Engineer: The target is the molybdopterin-guanine dinucleotide biosynthesis protein B (MobB) domain-containing protein from a Candidatus Lokiarchaeota archaeon.

Target sequence: MKVISVIGYSGSGKTHIIEFLIKKFKTEFDIEVSVIKYIHEHKIDEEGKDSFKFSEVGAVFSVIKNKFNQNAIYLNKKISLDALINWLNKSPYKVDLIIIESFRNVSYPTLLCVKELKDIDTQLNKNVKAISGLITLNKANEKRKDQIPIFSIEQNFERFTKIFKIS

Starting minibinder: MKKKGSEITGASSSQEFEPGSIIIITISVPKDIENADEQFLEWFKTLPEEFPDDPNQVARIPVDAEEDDEYITFTLTIKISKAEN

This is the structural model for those sequences.
């Protein structure tokens, strides 16, 4: 099982790229992808997640509603991303790739999604291996020579899998 | 196609989550897995082993399931409790 990180501001094309990766890996490579998305408290209103009522109403969907009473789960600051990744790896399902979304303090290989060049330097870290997103709609932006390639994931999928060593 | 005991590759991280943040976990399973909903429930119950028994840190996790012709997609939403009110 492999883990990669995807980061980017709202409006960078990040969500579209993740949806493309999930579909492409499944249909062409028989690679099953799971996603762990992190939403910081200060961004909940910005991403509209505050309207996703996490109150104790406990809505359990069709599969689980029939078999499963809502369980209380104890959550504290001590749970780590590694604990969640390990929990997914123990699943009875095939999980070949985990995409961790919006985790900025991790050492996994990272795809940075940006809308424009000015958004790169504030988000760049040593684990960013490639840059993509809406920035690639203007092909002139792919000329940057800072050793971190900028390219369209959709148009250069084999380059992406080579850089991230997904096979 | 079946893998036994996959090794996790890449660098590890011990990042902790901020109080009041949200974690969304999505897993897609093929519909041809027998008793997929029961297998999910049994696996889901193992999640509490990573948490303390403190009832004051209780969060309820809604679980959504959507399906198409080939897959059932489970979505777990976890809210990290604030340390103090």
């Amino acid at each position: 099982m492999k883990v990669i990180s995807v980061i980017g501001y709202s409006g960078s094309g990040k969500t579209h790229i993740i949806e493309f990766l999930i579909k492409k890996f499944k249909t062409e490579f028989d690679i099953e992808v799971s996603v762990i998305k992190y939403i910081h408290e200060h961004k909940i209103d910005e991403e509209g997640k505050d309207s996703f009522k996490f109150s104790e109403v406990g809505a359990v969907f069709s599969v689980i509603k029939n078999k499963f009473n809502q369980n209380a789960i104890y959550l504290n600051k001590k749970i780590s991303l590694d604990a969640l990744i390990n929990w997914l790896n123990k699943s009875p399902y095939k999980v070949d790739l985990i995409i961790i979304e919006s985790f900025r303090n991790v050492s996994y290989p990272t795809l940075l999604c940006v809308k424009e060049l000015k958004d790169i330097d504030t988000q760049l870290n040593k684990n960013v291996k490639a840059i993509s997103g809406l920035i690639t709609l203007n092909k002139a932006n792919e000329k940057r020579k800072d050793q971190i390639p900028i390219f369209s994931i959709e148009q250069n999928f084999e380059r992406f899998t080579k850089i991230f060593k997904i096979s | 196609m079946k893998k036994k005991g996959s090794e996790i590759t890449g660098a590890s991280s011990s990042q902790e989550f901020e109080p009041g943040s949200i974690i969304i976990i999505t897993i897609s399973v093929p519909k041809d897995i027998e008793n997929a909903d029961e297998q999910f429930l049994e696996w889901f119950k193992t999640l509490p082993e990573e948490f303390p028994d403190d009832p004051n840190q209780v969060a309820r996790i809604p679980v959504d399931a959507e399906e198409d012709d080939e897959y059932i997609t489970f979505t777990l939403t976890i809210k990290i409790s604030k340390a103090e009110n």

Analyst: All structures and binding effects here are predictions, not measurements.

Engineer: What does D53L+K79L do to the binder?

Analyst: Predicted affinity rises, making this candidate the reference. On strand 3, K79 only grazes target L75, whereas L79 packs against target H42, I44 and Y74 and forms backbone hydrogen bonds with I73 and L75. Loop residue 53 gains contact with target F61. Leucine plausibly suits these largely nonpolar surfaces, but the pose also shifts, and neither mutation is isolated.

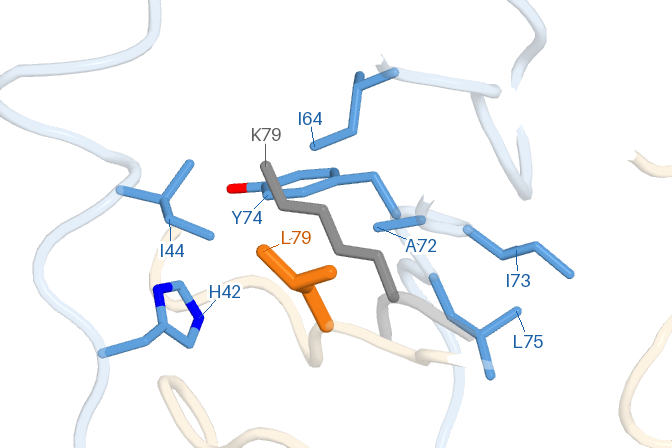
K79L near target H42, I44 and I73 to L75, with the old side chain gray, the new one orange and target residues blue. In every panel, a dashed line is a polar contact in that particular model; the text counts only contacts that most of the models share.

Engineer: And F17R+I22W+L53Q?

Analyst: It ranks far lower, with no reliable pose. In the reference, loop residue F17 lies against target Y38, I79, L81 and F103, strand 1's I22 against I39 and H42, and L53 against F61. Charge, bulk or polarity at these mostly greasy contacts could each be responsible.

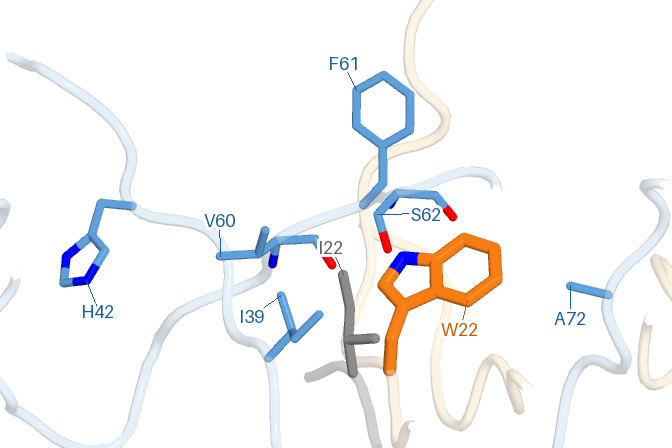
I22W with target I39, H42 and F61.

Engineer: How does G5Y+S12Y+Y71V fare?

Analyst: Predicted affinity falls. In the N-terminal loop, Y5 merely brushes the target, as glycine does, and residue 12 trades target V106 for S107. On strand 3, V71 loses the tyrosine's packing against target K26, a possible cost of shortening the side chain.

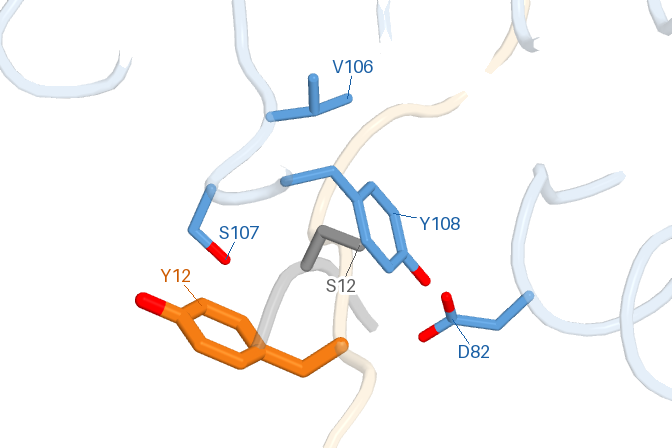
S12Y with target D82, V106 and S107.

Engineer: What about F17Y+L47F+Y71I?

Analyst: This is predicted to destabilize the complex. Y17 adds a hydrogen bond to the backbone of target L81 but loses L84, while binder Q15 loses its own bond to L81. On helix 1, F47 extends from target W87 to I79 and L84, and I71 still touches K26. The added packing does not pay off, and no single cause stands out.

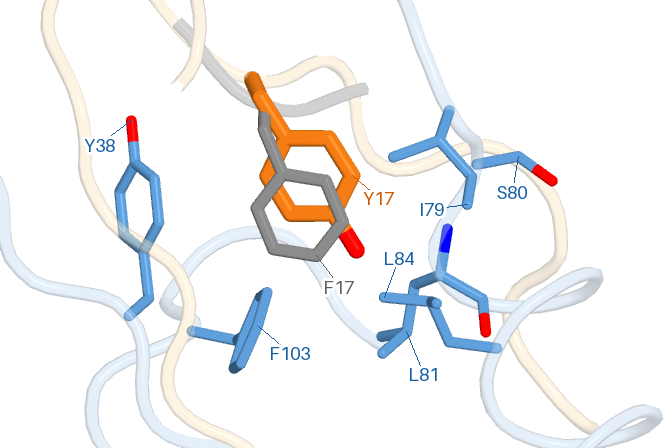
F17Y among target Y38, I79, L81, L84 and F103.

Engineer: What comes of S12Y+S28Y+P48M?

Analyst: Predicted affinity is much higher, and all three carry into the new reference. On strand 1, Y28 packs against target I22, where serine only skims K26. On helix 1, residue 48 leaves target I79, A83 and W87 for F61, and Y12 moves from V106 to D82. Greater nonpolar reach and removing a helix proline may both help. S12Y also appears in a lower-ranking candidate, so it guarantees nothing.

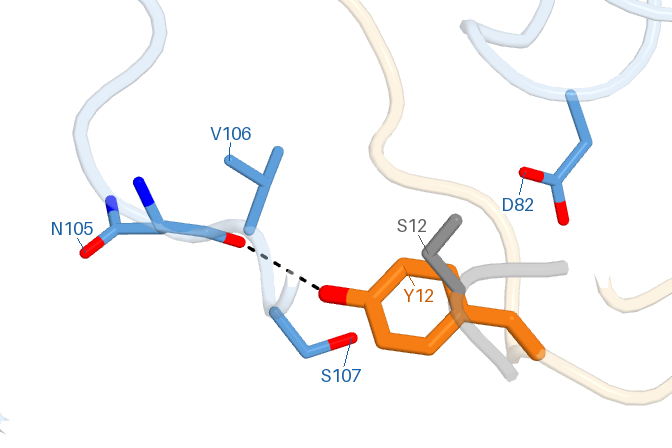
S12Y, with the old binder overlaid on the new pose, near target D82 and N105 to S107.

Engineer: How about I22Y+Y71G+I80L?

Analyst: Predicted affinity drops sharply, and the pose shifts. Y22 keeps isoleucine's contacts with target I39 and H42, while strand 3's residue 80 moves from target L75 to I79. G71 loses the tyrosine's hydrogen bonds to target K26 and E32, and binder Y28 leaves target I22. Glycine also tends to weaken strands, which could add to the cost.

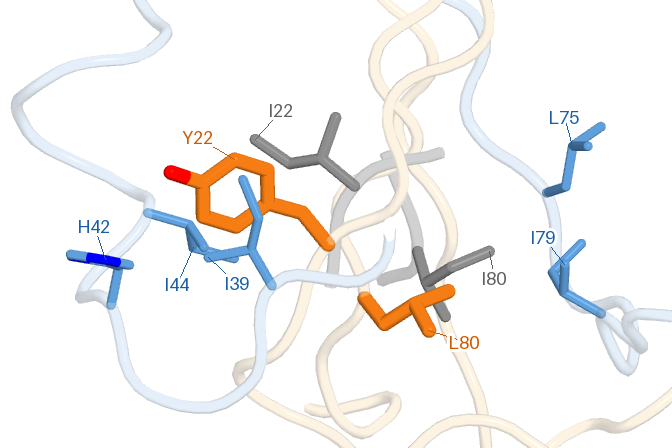
I22Y and I80L with target I39, H42, L75 and I79.

Engineer: And K3R+T9E+V63A?

Analyst: It ranks about level, so the reference stays. Loop residue 3 has no lasting target contact either way. Unlike threonine, E9 forms a salt bridge with target K2 and a backbone bond with M1, while strand 2's A63 bonds to target N71 through its backbone. These additions bring no evident net benefit.

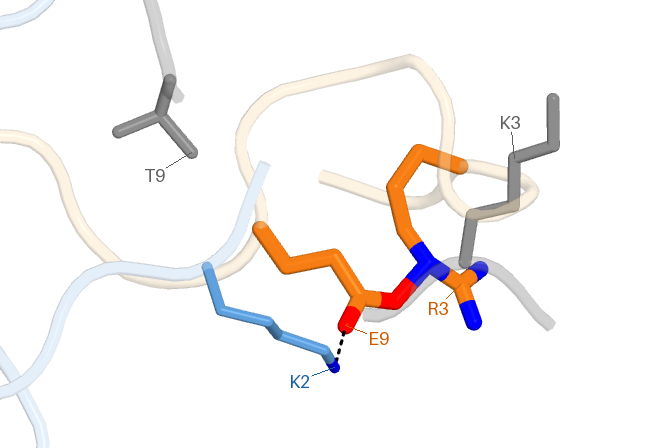
K3R and T9E, with the old binder overlaid on the new pose, near target K2.

Engineer: What happens with A11G+L53D+P62I?

Analyst: This is expected to enhance affinity and becomes the reference. Restoring D53 exchanges packing on target F61 for a salt bridge with K77. On strand 2, residue 62 moves from target V63 and I73 to A72. G11 only brushes target S107 and Y108, but in the shifted pose binder E7, T9 and Y12 gain backbone bonds with target M1, V3 and S107. Glycine's flexibility may let that loop settle, though the credit cannot be divided.

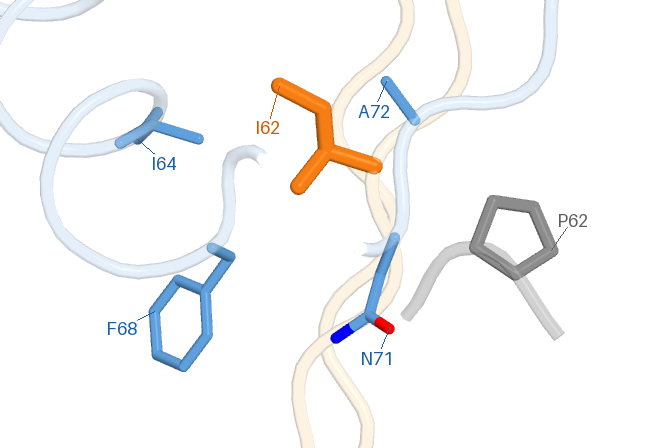
P62I, with the old binder overlaid on the new pose, near target I64, F68, N71 and A72.

Engineer: What of E16M+Q57L+E66Q?

Analyst: Predicted affinity is essentially unchanged, as is the reference. Loop residue M16 gives up the salt bridge to target K78 but packs against K78 and S80. On strand 2, L57 replaces a hydrogen bond to target K77 with packing on K78, and residue 66 stays off the interface. Nonpolar contact may offset the lost polar bonds.

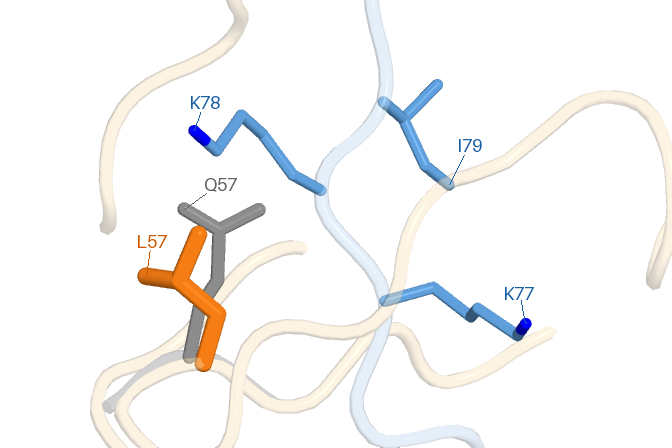
Q57L beside target K77, K78 and I79.

Engineer: And E16H+F44L+D53Y?

Analyst: It ranks far below the reference and yields no dependable pose. The mutations remove the acids paired with target K78 and K77 and shrink helix 1's F44, which packs against target I73. The previous candidate tolerates losing E16, so suspicion leans toward the other two, or the combination.

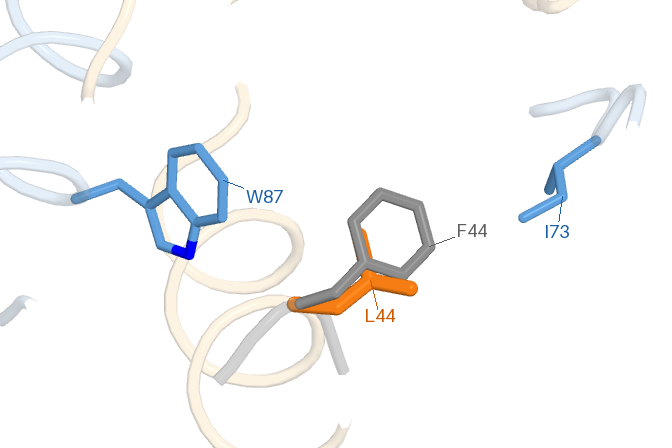
F44L, with the variant overlaid on the earlier pose, near target I73 and W87.

Engineer: How does T9E+Y12L+S21D compare?

Analyst: It is predicted to stabilize the complex and takes over as the reference. E9 gains a salt bridge with target K2 while losing the backbone bond to V3. L12 keeps the backbone bonds to target S107 without tyrosine's packing. On strand 1, D21 hydrogen-bonds to both target Y38 and H40, where serine reaches only Y38. The acids seem well matched to these partners, although T9E gives no net gain in its earlier combination.

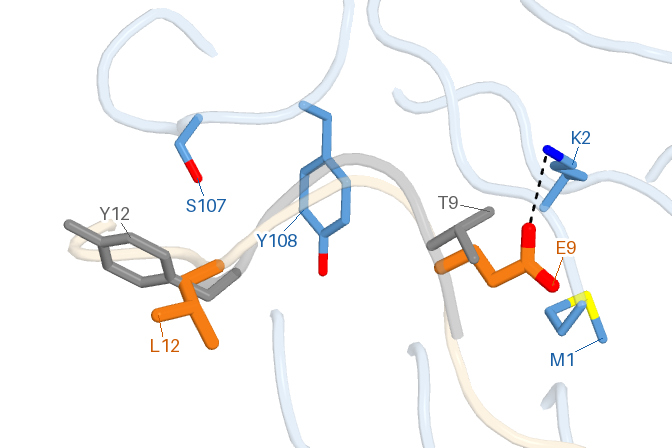
T9E and Y12L with target M1, K2, S107 and Y108.

Engineer: What does F40M+P55A do?

Analyst: Predicted affinity is lower. On helix 1, M40 retains phenylalanine's packing and backbone bond with target Y93, and loop residue 55 still just grazes target N76. Elsewhere, binder I33 loses Y93. Losing an aromatic ring or proline's rigidity may matter, but the direct contacts do not explain the decline.

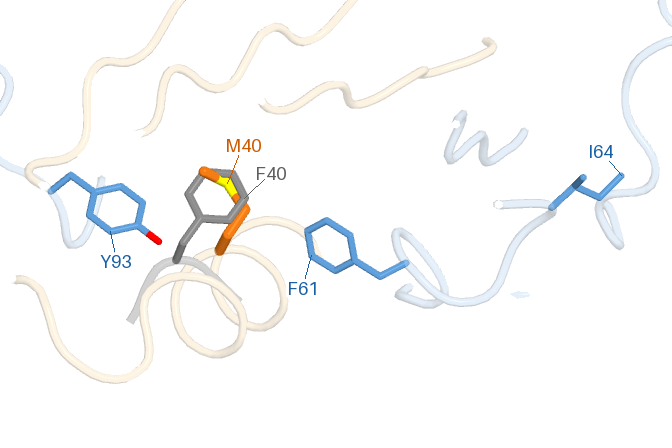
F40M with target F61, I64 and Y93.

Engineer: And F51N+F74Y?

Analyst: The ranking hardly moves, so neither is kept. Loop residue N51 loses packing on target K78, A83 and L84, but holds K77 and I79 and adds a hydrogen bond to the S80 backbone, perhaps compensating. On strand 3, residue 74 switches from target F68 to I64.

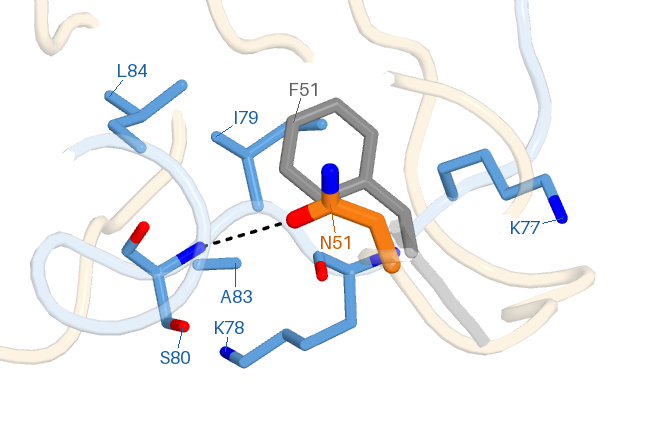
F51N near target K77 to S80, A83 and L84.

Engineer: What about S14A+I24V+A65L?

Analyst: Predicted affinity holds steady, and the reference stands. Loop residue A14 loses serine's side-chain bond to target N105, strand 1's V24 loses packing on target I39, and strand 2's L65 loosens contact with target F68. Residues 14 and 24 keep their backbone bonds to N105 and K37, which may be what counts there.

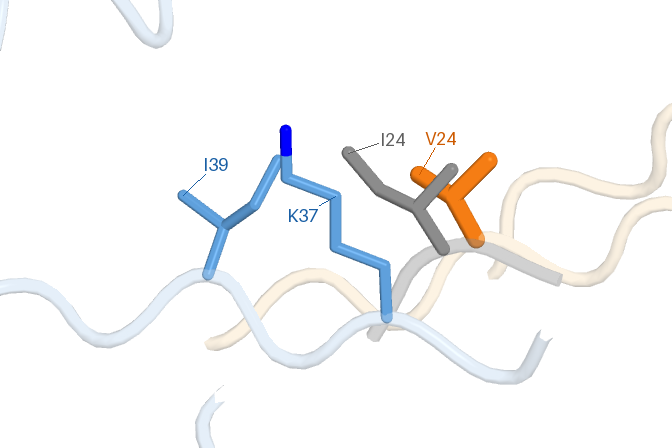
I24V beside target K37 and I39.

Engineer: How does E7K+I8A+F17V do?

Analyst: It ranks about the same and is not carried forward. In the N-terminal loop, K7 loses the backbone bond to target M1, and A8 gives up I85, N86 and N89. Of phenylalanine's target partners, V17 keeps only I79. New bonds from binder Q15 to target R104 and N105 may compensate, but the contacts explain this tolerance poorly.

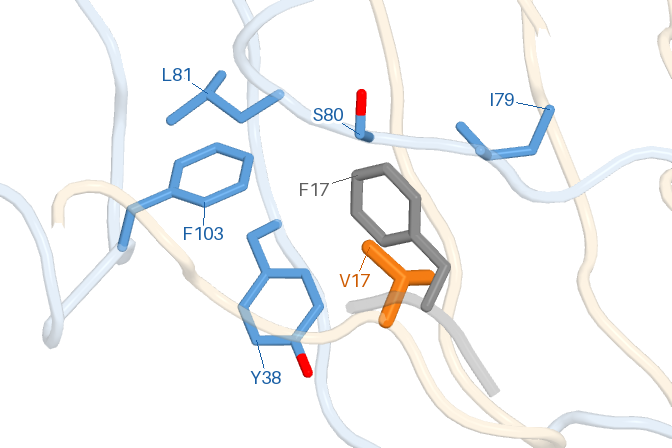
F17V among target Y38, I79, L81 and F103.

Engineer: And L12S+Q39L+F51V?

Analyst: There is no appreciable change in predicted affinity. S12 keeps its backbone bonds to target S107 and adds one through its hydroxyl. On helix 1, L39 holds target Y93 but loses P92. Like asparagine, V51 retains target K77 and I79, suggesting that the full ring is dispensable.

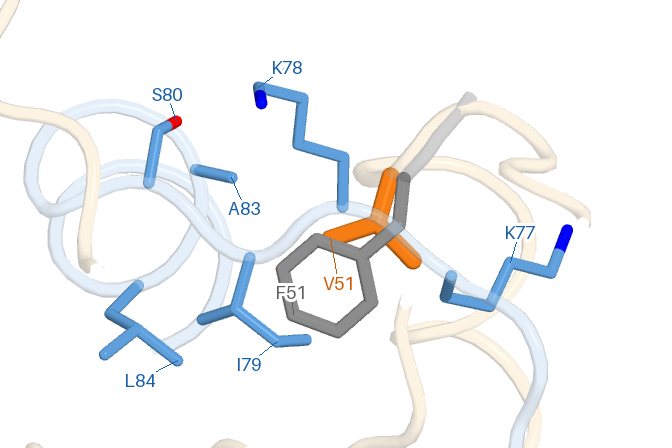
F51V near target K77 to S80, A83 and L84.

Engineer: Which design is best overall?

Analyst: The reference set by T9E+Y12L+S21D, which ranks far above the start and has a confidently predicted interface. Its net mutations are T9E+A11G+S12L+S21D+S28Y+P48M+P62I+K79L.

Final sequence: MKKKGSEIEGGLSSQEFEPGDIIIITIYVPKDIENADEQFLEWFKTLMEEFPDDPNQVARIIVDAEEDDEYITFTLTILISKAEN

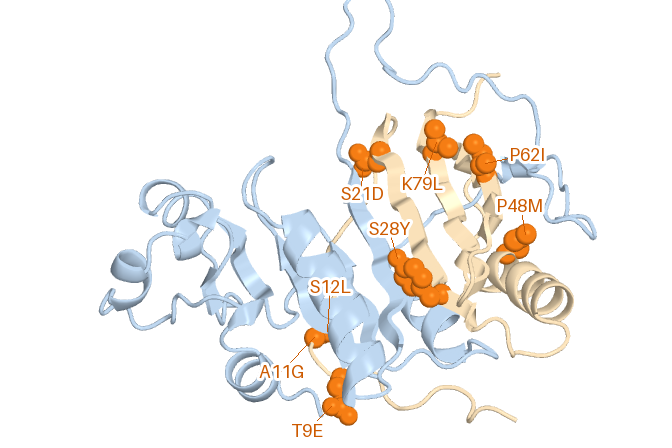
The whole final complex, with the target pale blue, the binder pale orange and side chains that differ from the start as orange spheres.

Engineer: What does this target want from a binder?

Analyst: The predictions favor backbone pairing backed by nonpolar packing. Binder residues 22, 24 and 26 pair with target I39, K37 and V35, residues 59 and 61 with L75 and I73, and the N-terminal loop with M1, N105 and S107. Binder I25, F40, W43 and L47 cover the target's hydrophobic surface around L84, W87, L88 and Y93.

Higher-ranking candidates bring in tyrosine at binder 28, methionine at 48, isoleucine at 62, leucine at 79, and acids at 9, 21 and 53, facing target K2, H40 and K77. Positions 12 and 51 accept varied side chains, and 17 tolerates valine.

The predictions argue against large aromatics at binder 22, arginine or tyrosine at 17, and replacing F40, F44 or Y71. Every mutation comes in a group, so these are leads rather than isolated effects.